The binder covers a mostly helical patch at the C-terminal end of a YHS domain-containing protein from Pseudomonas, where exposed hydrophobic side chains lie among lysines and acidic residues. Every structure and binding outcome here comes from computation, not measurement.

Target sequence: MSRTHTLLRTAQVLLVGAFLFCSQVQAATPAIGGYSPVSYFTKNKAELGSEKFQAEYKDQTYYLTSPEQVALFNGNPAHYVPHYGAFCAFSLTEGKKMAIDPTNFKVVGSMLLLFHKSAELDGRSKWNQSGDQQALLKKADAGFKLLEF

Starting binder: GVEDLSPEEKRELAEEMRELAALVIRSRAAGDNEAAVARFGEIMDEFGISVEELKDLLEVFMPEAQ

Structure prediction before any mutation:
Amino acid sequence: MSRTHTLLRTAQVLLVGAFLFCSQVQAATPAIGGYSPVSYFTKNKAELGSEKFQAEYKDQTYYLTSPEQVALFNGNPAHYVPHYGAFCAFSLTEGKKMAIDPTNFKVVGSMLLLFHKSAELDGRSKWNQSGDQQALLKKADAGFKLLEF
Amino acid sequence: GVEDLSPEEKRELAEEMRELAALVIRSRAAGDNEAAVARFGEIMDEFGISVEELKDLLEVFMPEAQ
């Protein structure tokens, strides 16, 4: 009689504990849609990374394509991360924050630039049409800092 | 940098910063920052100061919110 009630109560406690433990696990949302920040430089290519190969930098999770890319990233993360974060470099020249498409990119010297892409606006096409990349970079830097207010 | 500016240039910069701060406020309210971005860059060029220096100065001239 009392031993049967004890076993049922013990089983209920274990089930509740397991449920609470399972509900505490949450996957982090990767930066730049899970695209590798390294592949832009090493392959000139927008490439999806894997949750199996992760790195952390400034409270952001990045997916990479291999252990080798994780090592490259961790050796110099500031080099590989997008220069203007998750914002379109072209829209910053106009003082606007627009979301990027990770496949719409340009590597300029040592800088990774990402751009918005929609039916209404291709930020990379607009950037390339200017003909004065250094002037655009100066304006994008100004926009990036100004929008911190 | 700012340390290289003459006293006259610093007075001119302070007036430009006051006007820029007002422009930034109006621009955010209007949802259009294009003119503020352009003016920010012009001041950098006029006074030979970096984007970081200008941002730090702008923080001084922006009104404090309650």
């Amino acid at each position: 009689m009392s031993r049967t009630h004890t076993l049922l109560r013990t089983a209920q406690v274990l089930l509740v504990g397991a449920f609470l433990f399972c509900s505490q696990v949450q996957a982090a949302t990767p930066a730049i849609g899970g695209y590798s920040p390294v592949s832009y430089f090493t392959k000139n290519k927008a490439e999806l990374g894997s949750e199996k190969f992760q790195a952390e930098y400034k409270d952001q999770t990045y997916y990479l394509t291999s252990p080798e890319q994780v090592a490259l990233f961790n050796g110099n993360p500031a080099h590989y991360v997008p220069h203007y974060g998750a914002f379109c470099a072209f829209s910053l020249t106009e003082g606007k924050k627009m979301a990027i498409d990770p496949t719409n990119f340009k590597v300029v010297g040592s800088m990774l630039l990402l751009f918005h892409k929609s039916a209404e606006l291709d930020g990379r096409s607009k950037w390339n049409q200017s003909g004065d990349q250094q002037a655009l970079l100066k304006k994008a830097d100004a926009g990036f800092k100004l929008l911190e207010f | 940098g700012v340390e290289d500016l003459s006293p006259e240039e610093k007075r001119e910069l302070a007036e430009e910063m006051r006007e820029l701060a007002a422009l930034v406020i109006r621009s955010r309210a209007a949802g259009d920052n294009e003119a503020a971005v352009a003016r920010f860059g012009e001041i950098m060029d006029e006074f030979g100061i970096s984007v970081e220096e200008l941002k730090d100065l702008l923080e001084v001239f922006m009104p404090e919110a309650q």

The target's patch comprises L92 to G95 and the helix running from K138 toward the terminal F149. The binder, a 66-residue minibinder, meets it with three helices. Each step makes substitutions in the template, meaning the best design so far, and is compared with it.

We begin with A38D, at an alanine in the binder's second helix that has no lasting contact with the target. The variant's predicted binding far outperforms the template's. D38 forms a salt bridge with target K139, so the gain probably comes from giving that lysine an oppositely charged partner. This variant becomes the template.

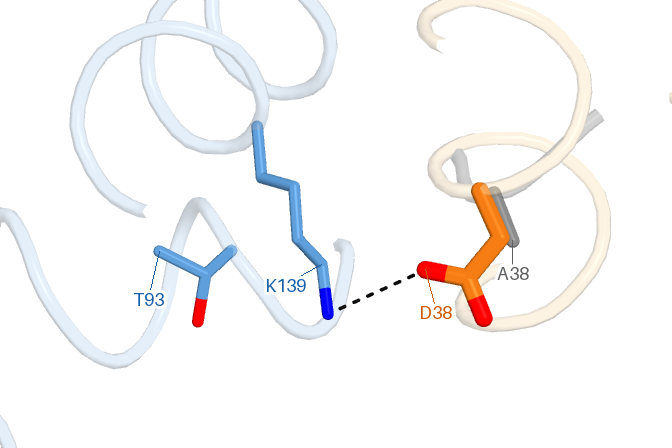
A38D with target T93 and K139, showing the old side chain in gray, the new one in orange and target residues in blue. Here and below, any dashes link polar atoms that lie close in one sampled model; some don't hold up in repeat predictions, and the text doesn't count them.

Next is E34A+A36S. Binder E34 rests against the like-charged target E94, while A36 only grazes target L146. With this pair, the modelled complex weakens sharply. A34 and S36 just brush those same residues. A polar serine may be unwelcome at 36, but the two effects cannot be separated, and the template stays.

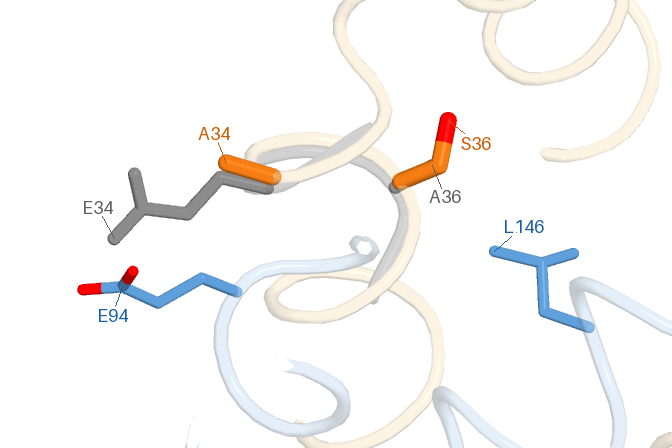
E34A+A36S with target E94 and L146.

A36I+E52M changes that same alanine and removes binder E52's salt bridge to target K145. If we introduce it, we see much looser predicted binding. The binder has no reliable placement, so there are no new contacts to read. Crowding at 36 or the lost charge could be responsible.

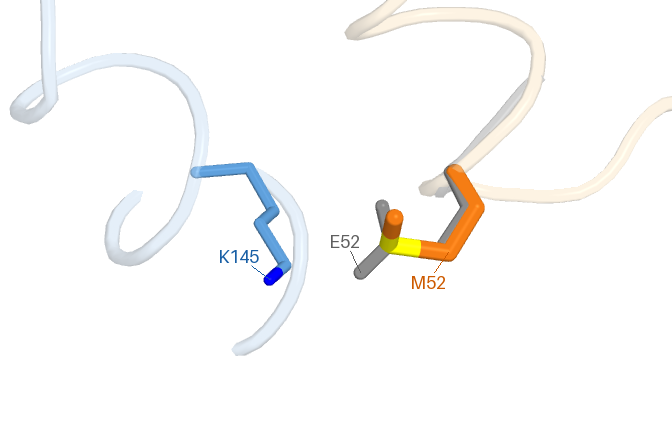
E52M with target K145, the variant overlaid on the earlier pose.

M62F replaces a binder loop methionine lying against target F149. Its computed binding falls far short of the template's. F62 makes no steady contact, perhaps because a rigid ring cannot settle where the flexible methionine did.

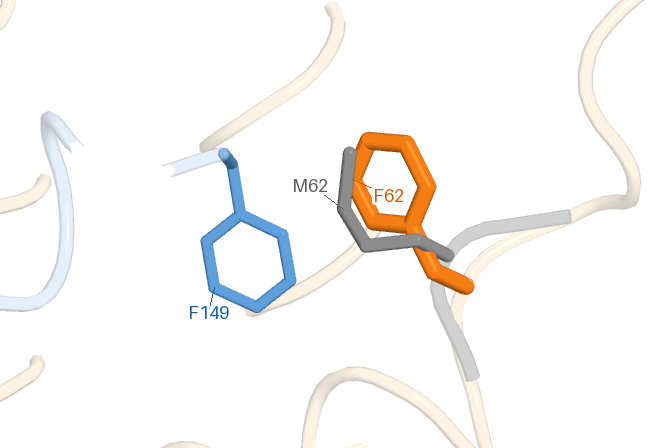
M62F with target F149.

E52R+L58M alters the binder's third helix, where E52 pairs with target K145 and L58 leans on target F149. Owing to these substitutions, the complex is predicted to weaken greatly. Its pose is uncertain. Arginine could repel K145, although the change at 58 may also contribute.

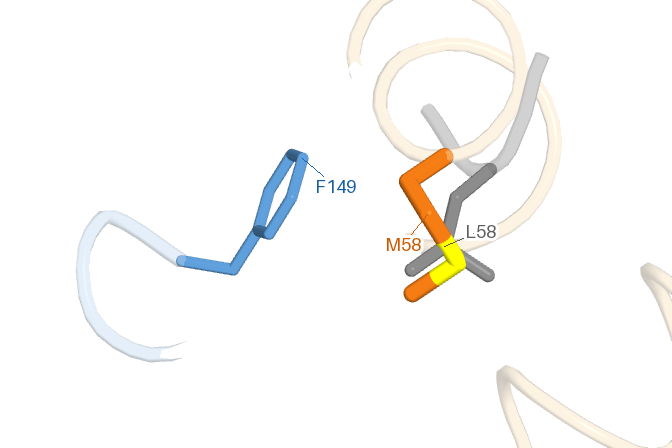
L58M with target F149.

R28Y replaces an arginine in the binder's first helix that touches target F149 and hydrogen bonds to its backbone. When we introduce it, predicted binding is far looser. No dependable pose emerges. Tyrosine may fit poorly in the space used by the slender, charged arginine.

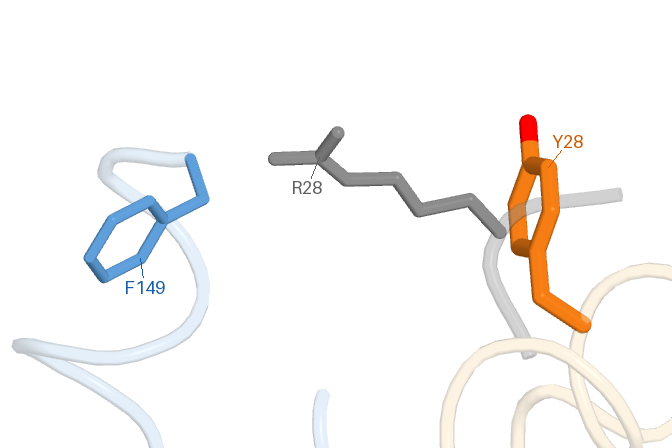
R28Y with target F149, the variant overlaid on the earlier pose.

In N33Y+E34A, binder N33 starts out touching target G95 and hydrogen bonding to its backbone, with E34 still beside target E94. The variant's modelled binding outperforms the template's. Y33 gives up the hydrogen bond but spreads across target G95, L146 and L147, while A34 hardly reaches E94. Binder V37 picks up L146 and leaves G143, V24 leaves L146, and binder E59 approaches the like-charged target E148. Covering the leucines and easing repulsion at E94 could both help, though E34A also appeared in a poor pair. Both substitutions join the template.

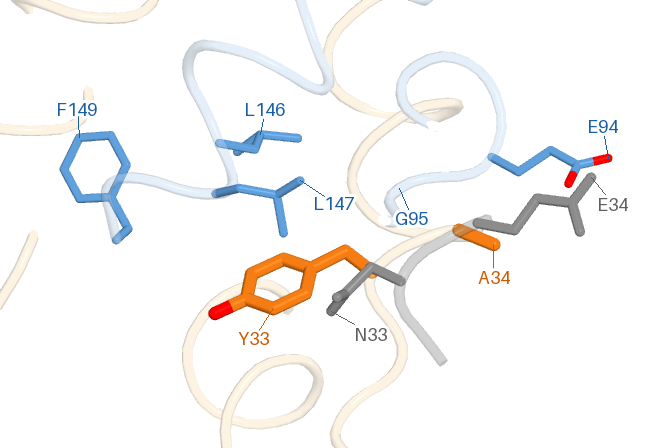
N33Y+E34A with target E94, G95, L146, L147 and F149.

L58N+E59K changes two binder residues that lie on target F149, with E59 also near E148. With these substitutions, the predicted complex weakens. N58 still touches F149, but K59 finds no steady partner. Elsewhere, binder R28 loses its hydrogen bond, Y33 and V37 slip off L146, V24 regains it, and V37 reaches target T93 and G143. Asparagine is probably a poorer neighbor for an aromatic ring, and the charge reversal yields no salt bridge to compensate.

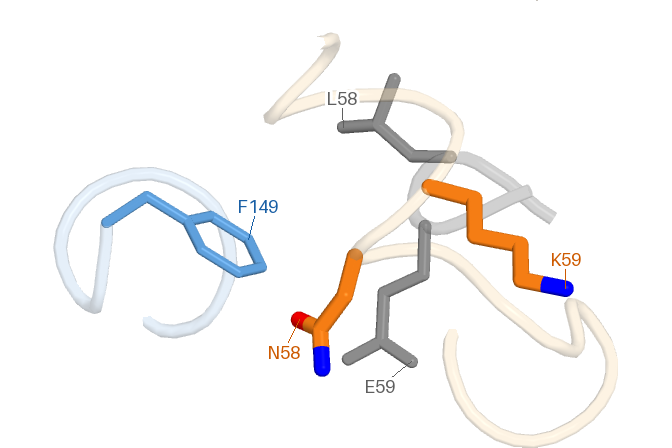
L58N+E59K with target F149, the old binder overlaid on the new pose.

Y33S+V37N replaces the binder tyrosine covering G95, L146 and L147 and the valine touching target K139 and L146. If we introduce it, we see much looser computed binding. The binder adopts a different pose, and neither new residue holds a contact. Small polar groups probably cannot supply the hydrophobic cover that anchored this helix.

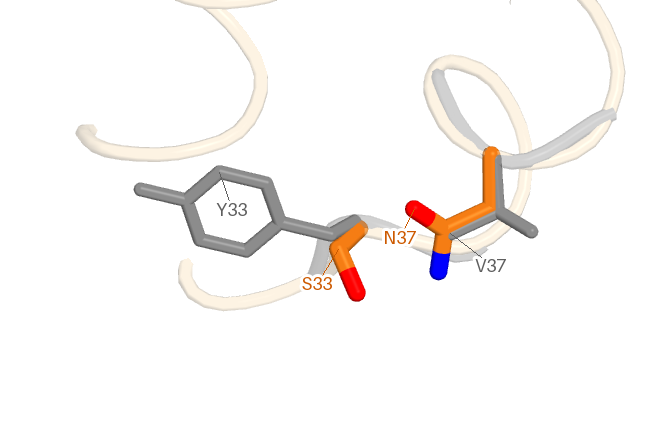
Y33S+V37N, with the old binder overlaid on the new pose and no target residue near enough to draw.

For F40M+G41V, binder F40 sits on target A142 and L146, while G41 has no stable contact. The variant's predicted binding surpasses the template's. M40 keeps both contacts, and V41 packs against target K138 and K139. Binder V24 returns to L146 as V37 leaves it, R28's hydrogen bond goes, and E59 moves clear of E148. Lysines have long hydrocarbon stems, so valine plausibly fills a gap against them, though methionine may share the credit. This pair is carried into the template.

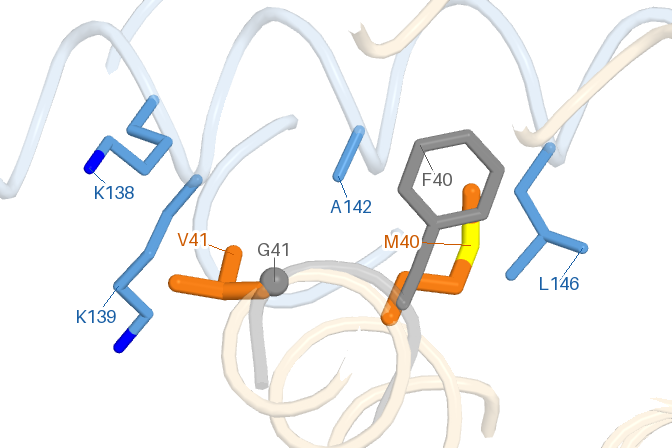
F40M+G41V with target K138, K139, A142 and L146.

M40Y replaces the methionine now on A142 and L146. After this substitution, the modelled complex holds about as well as before. Y40 touches the same two residues. Binder R28 recovers its hydrogen bond, V37 meets L146 and M62 meets F149, while V24 loses L146 and V51 loses K145. Position 40 seems to accept various large, mostly nonpolar side chains. The template keeps methionine.

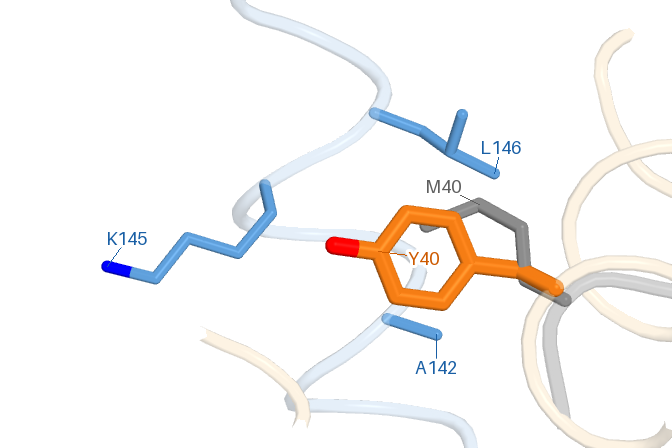
M40Y with target A142, K145 and L146.

D32E+E52D lengthens one binder acid and shortens another. D32, in a loop, has no steady target contact, and E52 now only skims target K145. Introducing the pair gives far looser predicted binding. The pose is unreliable, and the old contacts offer no explanation.

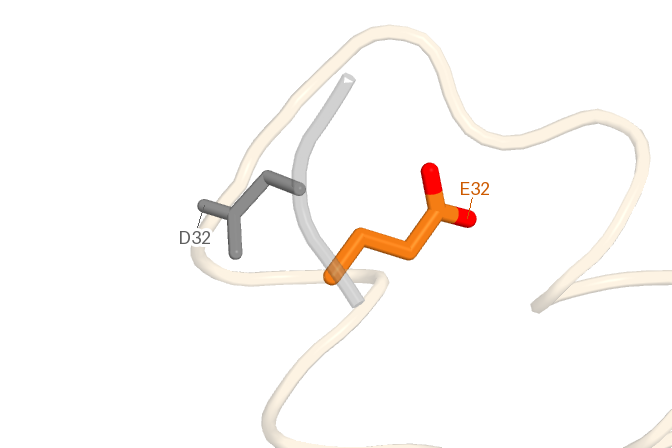
D32E, with the variant overlaid on the earlier pose and no target residue near enough to draw.

A29R+D32E changes two binder residues that both lack lasting target contacts. The variant's computed binding parallels the template's. Neither R29 nor E32 engages the target, and the template is unchanged.

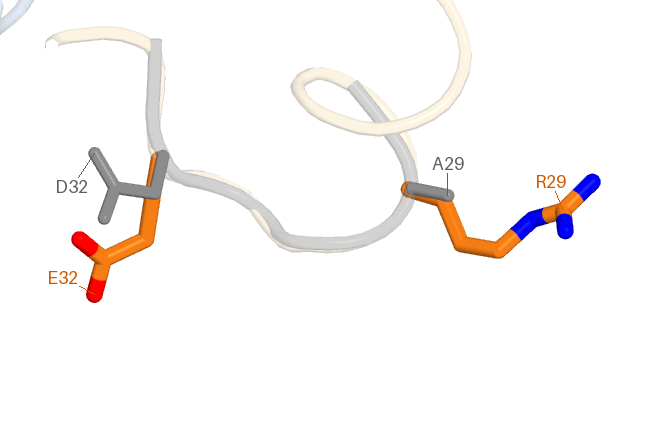
A29R+D32E, with no target residue near enough to draw.

Now D32E is made alone, at the same non-contacting loop position. Owing to this substitution, the complex is predicted to weaken greatly. No trustworthy pose is found. Aspartate may help shape the loop, and R29 may have compensated for its replacement, but target contacts explain neither result.

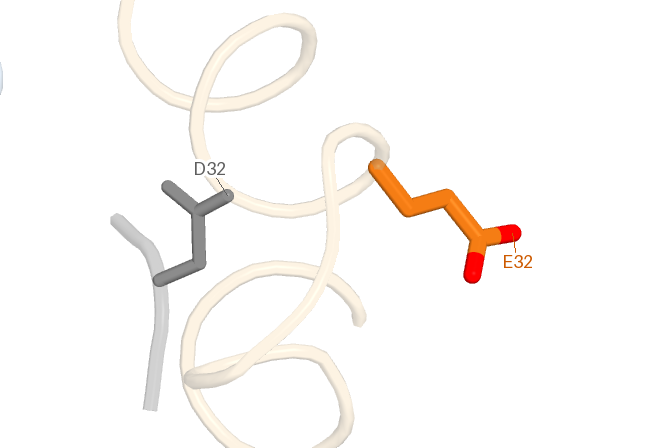
D32E alone, with the variant overlaid on the earlier pose and no target residue near enough to draw.

E3A removes a charge near the binder's N-terminus that has no regular target partner. If we introduce it, we see steady predicted binding. A3 makes no lasting contact either, which probably explains the indifference. The template retains E3.

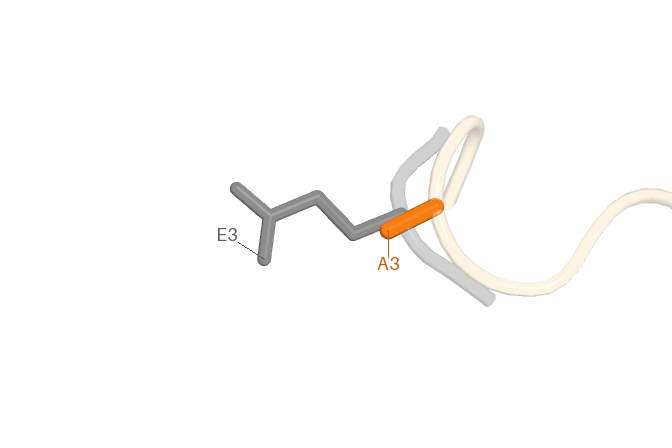
E3A, with no target residue near enough to draw.

E52D, on its own, shortens the binder glutamate that skims K145. Its modelled binding roughly matches the template's. D52 forms a salt bridge with K145, so an added ion pair need not bring a gain. This also points to D32E as the likely trouble in their earlier pairing. E52 stays.

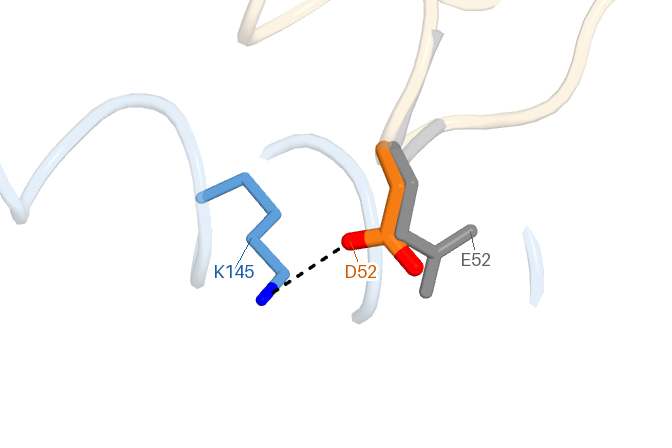
E52D with target K145.

A36Y+D45A enlarges the binder alanine that grazes L146 and removes D45's salt bridge to target K138. With both substitutions, the predicted complex weakens severely. The binder cannot be placed with confidence. Either crowding or the lost salt bridge could account for it, and the template stands.

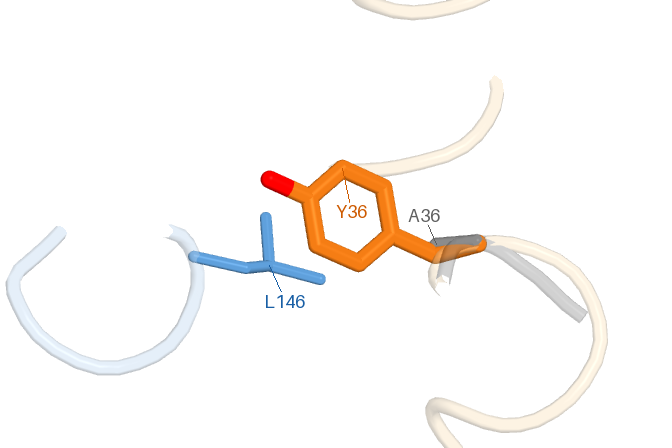
A36Y with target L146, the variant overlaid on the earlier pose.

The best design overall carries N33Y+E34A+A38D+F40M+G41V. It has a confidently modelled interface and is predicted to bind far better than the starting binder.

Final binder: GVEDLSPEEKRELAEEMRELAALVIRSRAAGDYAAAVDRMVEIMDEFGISVEELKDLLEVFMPEAQ

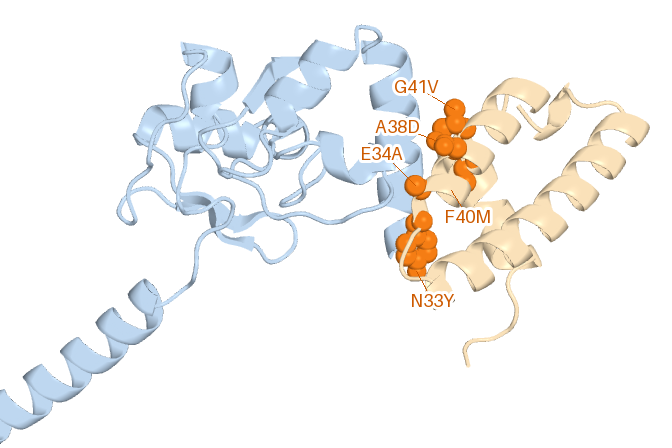
The final complex, with the target in pale blue, the binder in pale orange and side chains that differ from the start as orange spheres.

For this target, the predictions favor nonpolar cover combined with well-placed acids, chiefly from the binder's second helix. They favor an aromatic residue at binder position 33 over target G95, L146 and L147, and a large, mostly nonpolar one at 40 over A142 and L146, with binder V24 also on L146. Target K138 and K139 take two kinds of partner: binder V37, V41 and M44 pack against them, while D45 and D38 pair with their charges. D38 is the clearest single gain. On the third helix, binder V51 meets target D141 and K145, K55 meets K145 and F149, and L58 and E59 also lie on F149.

The predictions argue against aromatic replacements at binder positions 28 and 62, and against D32E alone. With less certainty, since these changes came in pairs, they discourage small polar residues at 33, 37 and 58, replacing the alanine at 36, and giving up the acids at 45 and 52.